Scientist: The target is a bacterial nuclear transport factor 2 family protein.

Target sequence: MATQSDPQSVIDRLQAAQNQHDLEAFLACIASDYQSEQPVHPDRAFHGREQVRKNWSVMFSGVPDFRSEMLRSVVEGDTVWTEWHWSGTHTDGRPFAMRGVTIFGVRDERIVWGRLYMEPVQQTGAGIDAQIERWAQGTPTENK

Starting minibinder: SEADELFAEFLAGAREIGKRYGVSEETVDRYAGLYRLVNPDASRDQYDRFLRALDRELEEGGSPAEVLFKFIPFF

Backbone model:
Amino acid sequence: MATQSDPQSVIDRLQAAQNQHDLEAFLACIASDYQSEQPVHPDRAFHGREQVRKNWSVMFSGVPDFRSEMLRSVVEGDTVWTEWHWSGTHTDGRPFAMRGVTIFGVRDERIVWGRLYMEPVQQTGAGIDAQIERWAQGTPTENK
Amino acid sequence: SEADELFAEFLAGAREIGKRYGVSEETVDRYAGLYRLVNPDASRDQYDRFLRALDRELEEGGSPAEVLFKFIPFF
């Protein structure tokens, strides 16, 4: 007898498709009327599964060794909160790495909306002291 | 077409930025083309934002690939 859908199982299938580079299995997890937003980059919001096809086609071709590691997930009703580490190598040989959180709404064994907070990993930088000093200085102003 | 003309302006801008930082036209064309593939209806404002991000990223020692993946919405 069929049981009520399990939102985590949809996300697990999504991740498996990511790691198999199986675009059709990936799209099978996505509702045709999928809604996407990236609140920190609102101009990147989109609607529809066909855009997901375009996005992940570029991902798999641009990072041929793409791997997806789910660091954590929490199911709250029909919503899954997930933490990811995405890694690989760009086709120009430079490291690809992203970390972040994605939040998925699941209905009828498919993801119907997503809210993404994924950021590139910066392996090097000036460090926290330099960052604090930059904030303390604010916008650069010069006596010219 | 109007969209093709806009892309041509975008591509010329990306090549100019790439030249300033020693990035080949082949590399620039590759990633500009991938950006358009994901965003076939990109506006002038969207192209301009990408060019500014490209300039900043290359100034900081990064690459066009790193810019591209800041602009792909994924899912």

Colleague: All structures and binding effects here are computed predictions, not laboratory measurements.

Scientist: What do the binder mutations S63I, P73D and F75I do to the strength of the complex?

Colleague: They are predicted to weaken it, so the starting design remains the parent sequence. Binder S63 hydrogen-bonds to target D92, which an isoleucine side chain cannot do. P73 rests against target R44, F46 and N55, and F75 fills a largely aromatic pocket. The mutant cannot be placed reliably on the target, and no single mutation can be blamed.

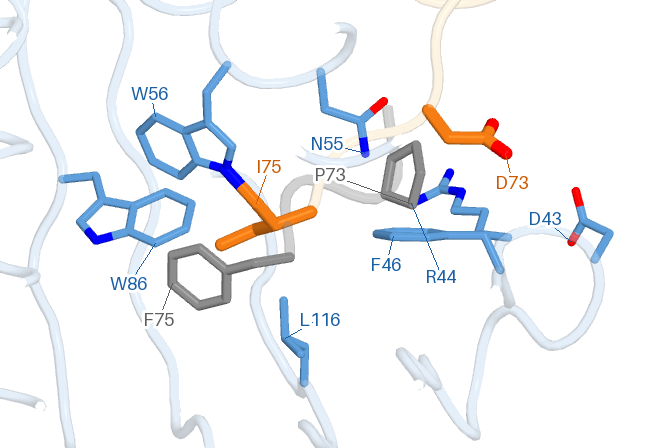
F75I and P73D, with old side chains in gray, new ones in orange, and target residues including R44, F46 and W56 in blue. Throughout, dashed lines are the polar contacts of just the one model drawn; the text follows the consensus of the predictions, so the two can differ.

Scientist: Would a mutant with S63F, F69I and F74L bind more weakly than the parent sequence, or more strongly?

Colleague: More weakly, the prediction says, and its position is uncertain, so it is dropped. Binder F69 lies against target M59, G62, V63, H90 and F96, and binder F74 against W56, M59, W86 and M98. Smaller aliphatic side chains may fill these sites less well than rings, though S63F also removes a hydrogen-bonding hydroxyl.

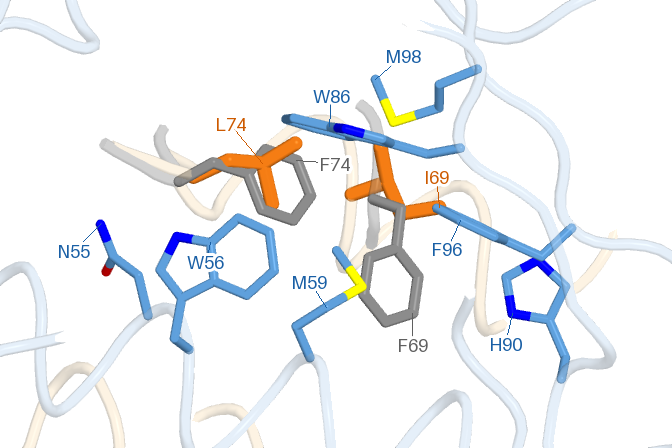
F74L and F69I with target W56, M59, W86, H90 and F96.

Scientist: What happens to binding if we go with F75I alone?

Colleague: It is predicted to be roughly unchanged, and the parent sequence stays. Isoleucine keeps the binder's terminal backbone hydrogen bonds to target Y34 and S36. It gives up target L14, W86 and T102 but meets F26, Y34, W56, F104 and L116, while binder F69 and F74 lose some packing. The pocket apparently does not require a ring, so the earlier loss probably involved S63I, P73D or the combination.

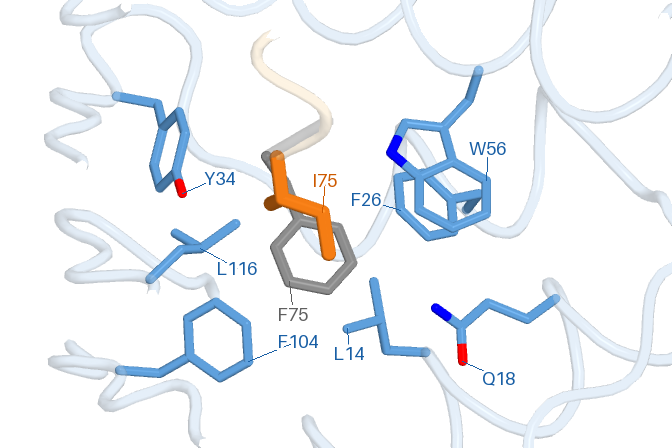
F75I among target L14, F26, Y34, W56, F104 and L116.

Scientist: What happens to binding in the mutant with R49K, A65F and F69M?

Colleague: It is expected to go down, so none is kept. Binder R49 forms a salt bridge with target D43, and A65 and F69 both touch target H90. Lysine keeps the charge with less reach, phenylalanine may crowd the alanine's site, and methionine lacks a flat ring. With no dependable bound structure, these remain possibilities.

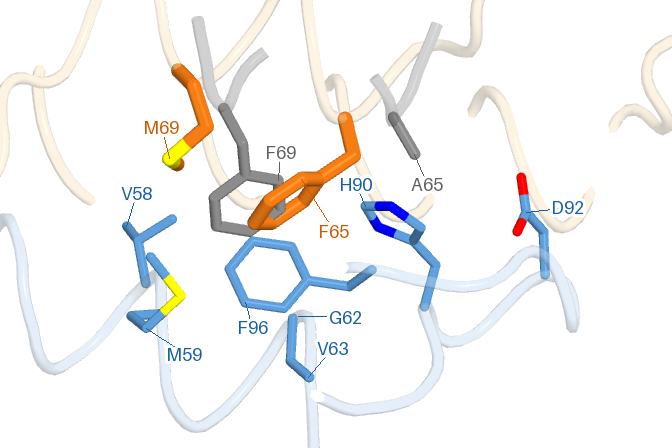
F69M and A65F near target M59, V63, H90 and F96.

Scientist: Does P64V make the association with the target less stable?

Colleague: No, the modelled association becomes far more stable, and P64V enters the parent sequence. Neither residue makes steady contact with the target, so contacts do not explain it. Position 64 begins the binder's fourth helix, and replacing the rigid proline might let that helix and the tail beyond it sit better.

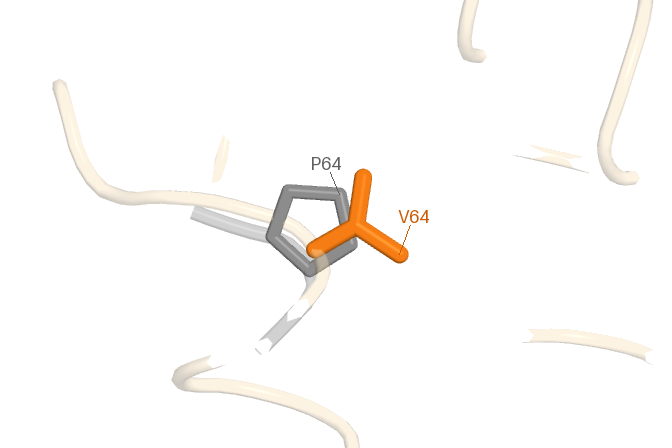
P64V on the binder, with no target residue close enough to draw.

Scientist: What do R30E, R52K and F74I do to the strength of the complex?

Colleague: They weaken it greatly in the prediction, leaving no clear binding arrangement, and are discarded. Binder R30 only grazes target S61 and T91, and R52 has no lasting contact, whereas F74 nestles against target M59, W86 and M98. Losing that ring is a plausible cause, but it cannot be separated from the other changes, which include a charge reversal.

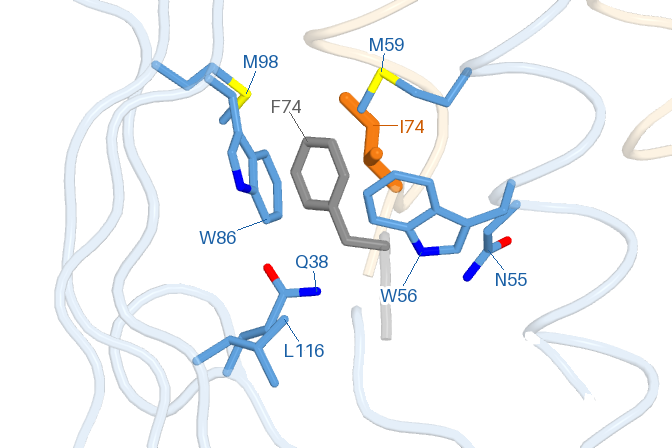
F74I with target N55, W56, M59, W86 and M98.

Scientist: Would the F71L mutant bind more weakly than the parent sequence, or more strongly?

Colleague: Far more weakly, by prediction, so F71 stays. It only brushes target R44, which hardly explains why the mutant cannot be placed with confidence. The ring may instead brace the binder's fourth helix and position the tail.

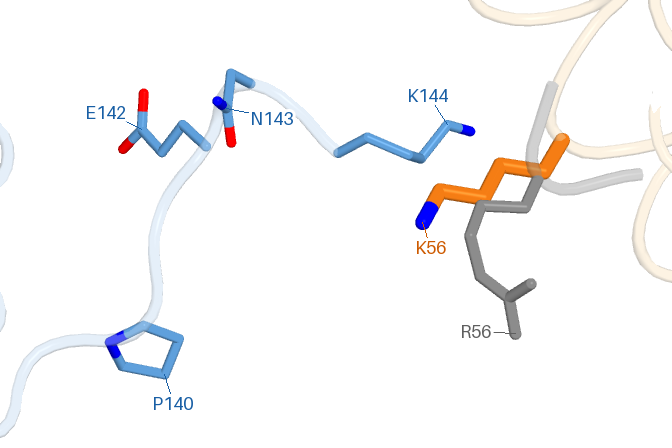
R56K near target P140, E142, N143 and K144.

Scientist: Before going on, what happens to binding if we go with R56K, which precedes F71L and is made on the same parent sequence?

Colleague: Predicted binding gets weaker, so R56 stays too. This arginine in the binder's third helix skims target E142 and N143, while lysine skims K144 instead. Trading an acidic neighbour for a basic one could be unfavourable, but such faint contacts explain little.

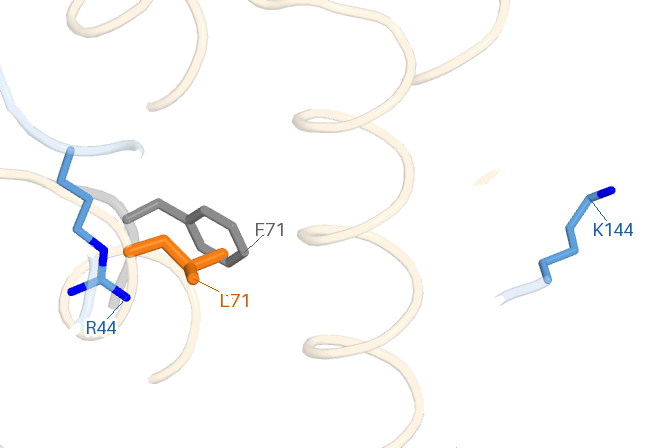
F71L near target R44 and K144.

Scientist: What happens to binding in the V38Y mutant?

Colleague: It is expected to fall sharply, and valine is retained. V38, in the binder's second helix, touches target V58 and hydrogen-bonds through its backbone to target Q51. Tyrosine is probably too bulky for such a close approach, though the mutant has no reliable placement to confirm that.

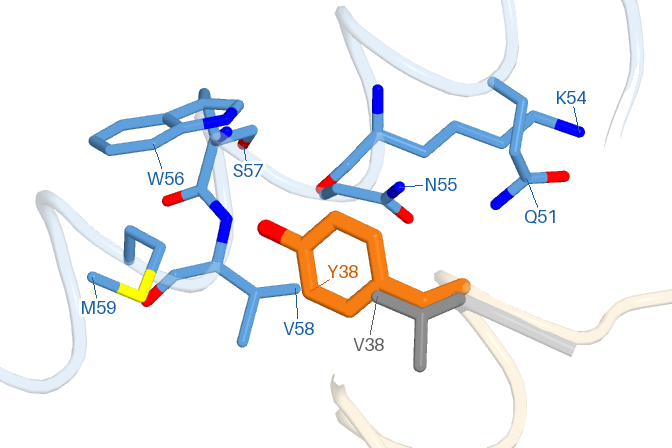
V38Y laid onto the earlier design's pose, beside target Q51, K54, N55 and V58.

Scientist: Does F75L make the association less stable?

Colleague: No, it is computed to become more stable, and L75 joins the parent sequence. The backbone hydrogen bonds to target Y34 and S36 persist. Leucine keeps target F26, Y34 and F104, leaves L14, W56, W86 and L116, and reaches I30 and V52. Since isoleucine made little difference in an earlier parent sequence, leucine's particular shape may suit this side of the pocket.

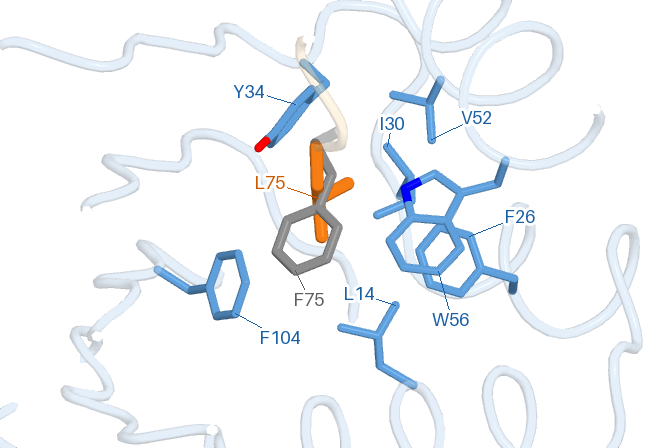
F75L among target F26, I30, Y34, V52 and F104.

Scientist: What do R30Y, L37I and G62D do to the strength of the complex?

Colleague: They are predicted to strengthen it, and all are carried forward. Where R30 had no steady contact, Y30 hydrogen-bonds to the backbone of target S61 and leans on T91. I37 settles against target V58, which leucine only grazed, and D62 lightly touches target R94 and K144. Binder Y31 also gains a hydrogen bond to the backbone of target D92, while binder L34 and P40 meet target V58 and K54, respectively. The second helix seems better seated, but no mutation can take the credit alone.

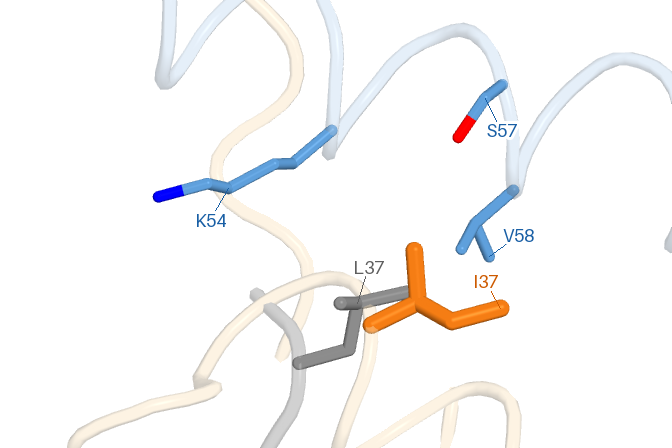
L37I beside target K54, S57 and V58.

Scientist: Would the S24P mutant bind more weakly or more strongly?

Colleague: Probably neither; predicted binding is roughly equal, and S24 stays. Neither residue engages the target from this binder loop, which seems to tolerate proline. Binder F74 loses its packing against target W56 at no evident cost.

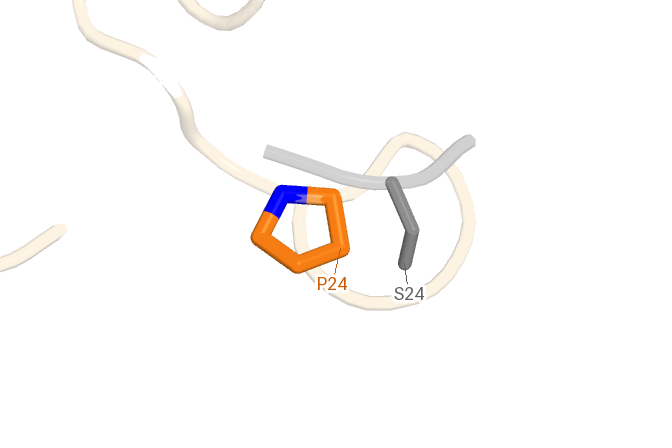
S24P on the binder, with no target residue near enough to show.

Scientist: What happens to binding if we go with L75S?

Colleague: Modelled binding gets much weaker, so leucine stays. Serine touches target W56 and keeps the backbone hydrogen bond to Y34, but loses the one to S36 and the packing against F26, Y34, V52 and F104. Its neighbours shift too: despite new contacts with target N55 and V58, backbone hydrogen bonds disappear from binder P73 to target Q38 and from binder F74 to target N55 and W56. A small polar side chain apparently cannot anchor the tail in this greasy pocket.

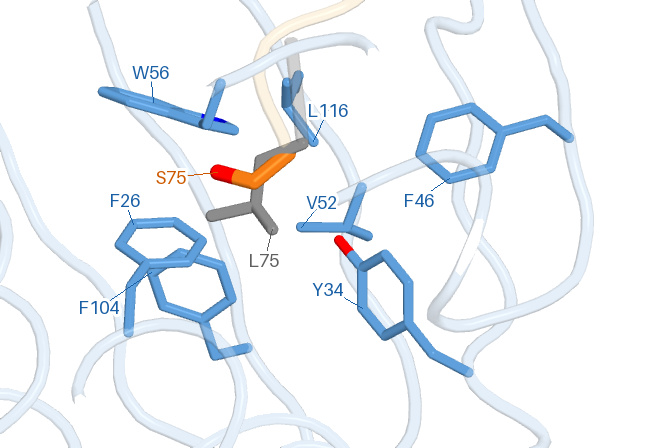
L75S among target F26, Y34, V52, W56 and F104.

Scientist: What happens to binding in the mutant with E25D, T27E and D62G?

Colleague: It is expected to go down, leaving the parent sequence unchanged. Binder position 25 has no steady contact either way, but E27 brings a negative charge close to target D92, where repulsion is plausible. G62 still grazes target R94 but no longer K144, and packing is lost between binder E66 and target R94 and between binder F74 and target W56. The mutations' separate effects are unknown.

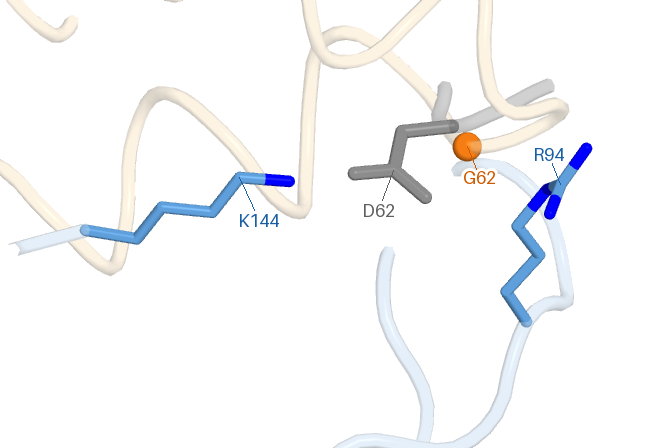
D62G near target R94 and K144.

Scientist: Does E5R make the association less stable?

Colleague: No, predicted stability is about the same, and E5 is kept. This position in the binder's first helix makes no lasting target contact with either charge, which probably explains the tolerance. Binder F74 again loses its packing against target W56.

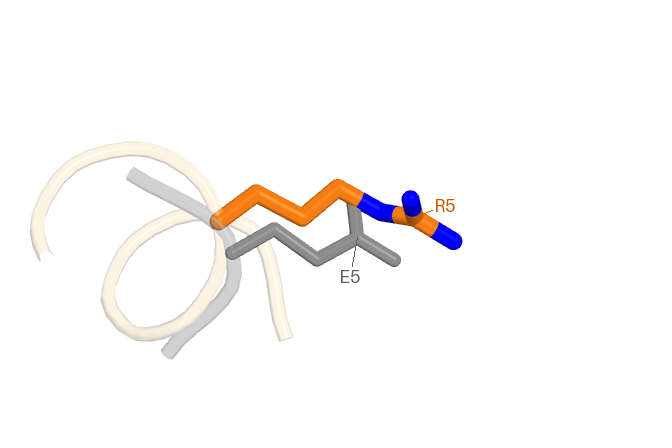
E5R on the binder, with no target residue within drawing range.

Scientist: What do F69Y, I72L and L75F do to the strength of the complex?

Colleague: They are predicted to weaken it greatly, with no trustworthy bound structure, and are dropped. F69Y adds a hydroxyl to a snug site lined by target M59, G62, V63, H90 and F96. I72L reshapes a residue that skims target N55 and V58, and L75F undoes an earlier gain. Because earlier designs accommodated F75, the other mutations or the combination probably contribute.

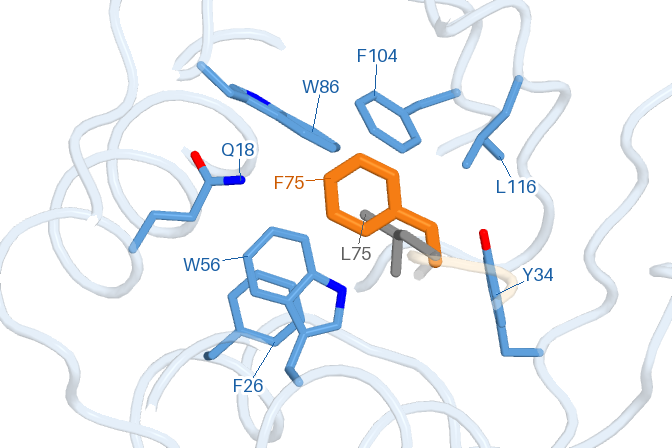
L75F among target F26, Y34, W56, W86 and F104.

Scientist: Which design comes out best overall?

Colleague: The one carrying R30Y, L37I, G62D, P64V and F75L. It is predicted to bind far better than the start, with a confidently modelled interface.

Final sequence: SEADELFAEFLAGAREIGKRYGVSEETVDYYAGLYRIVNPDASRDQYDRFLRALDRELEEGDSVAEVLFKFIPFL

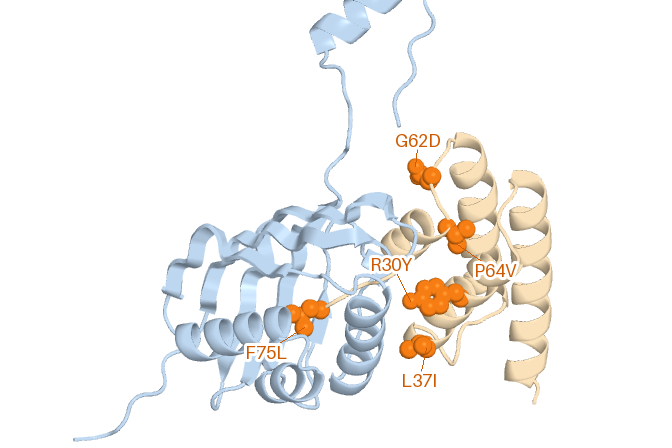
The whole final complex, with the target in pale blue, the binder in pale orange, and side chains that differ from the start as orange spheres.

Scientist: So what does this target want from a binder?

Colleague: The predictions favor a hydrophobic tail whose backbone hydrogen-bonds to target Y34, S36, Q38, N55 and W56. At binder position 75, leucine does best, phenylalanine and isoleucine are workable, and serine should be avoided. They also favor keeping P73 and the rings of F69 and F74, although those were only changed alongside other residues.

Around that anchor, they favor aliphatic side chains at binder 34, 37 and 38 against target V58, without tyrosine's bulk at 38, and tyrosines at 30 and 31 hydrogen-bonding around target S61, T91 and D92. Binder S63 and E66 provide polar partners for target D92 and R94, while added negative charge at binder 27 looks risky. They also favor V64, F71 and R56 in the binder, so a residue with little target contact is not necessarily free to change.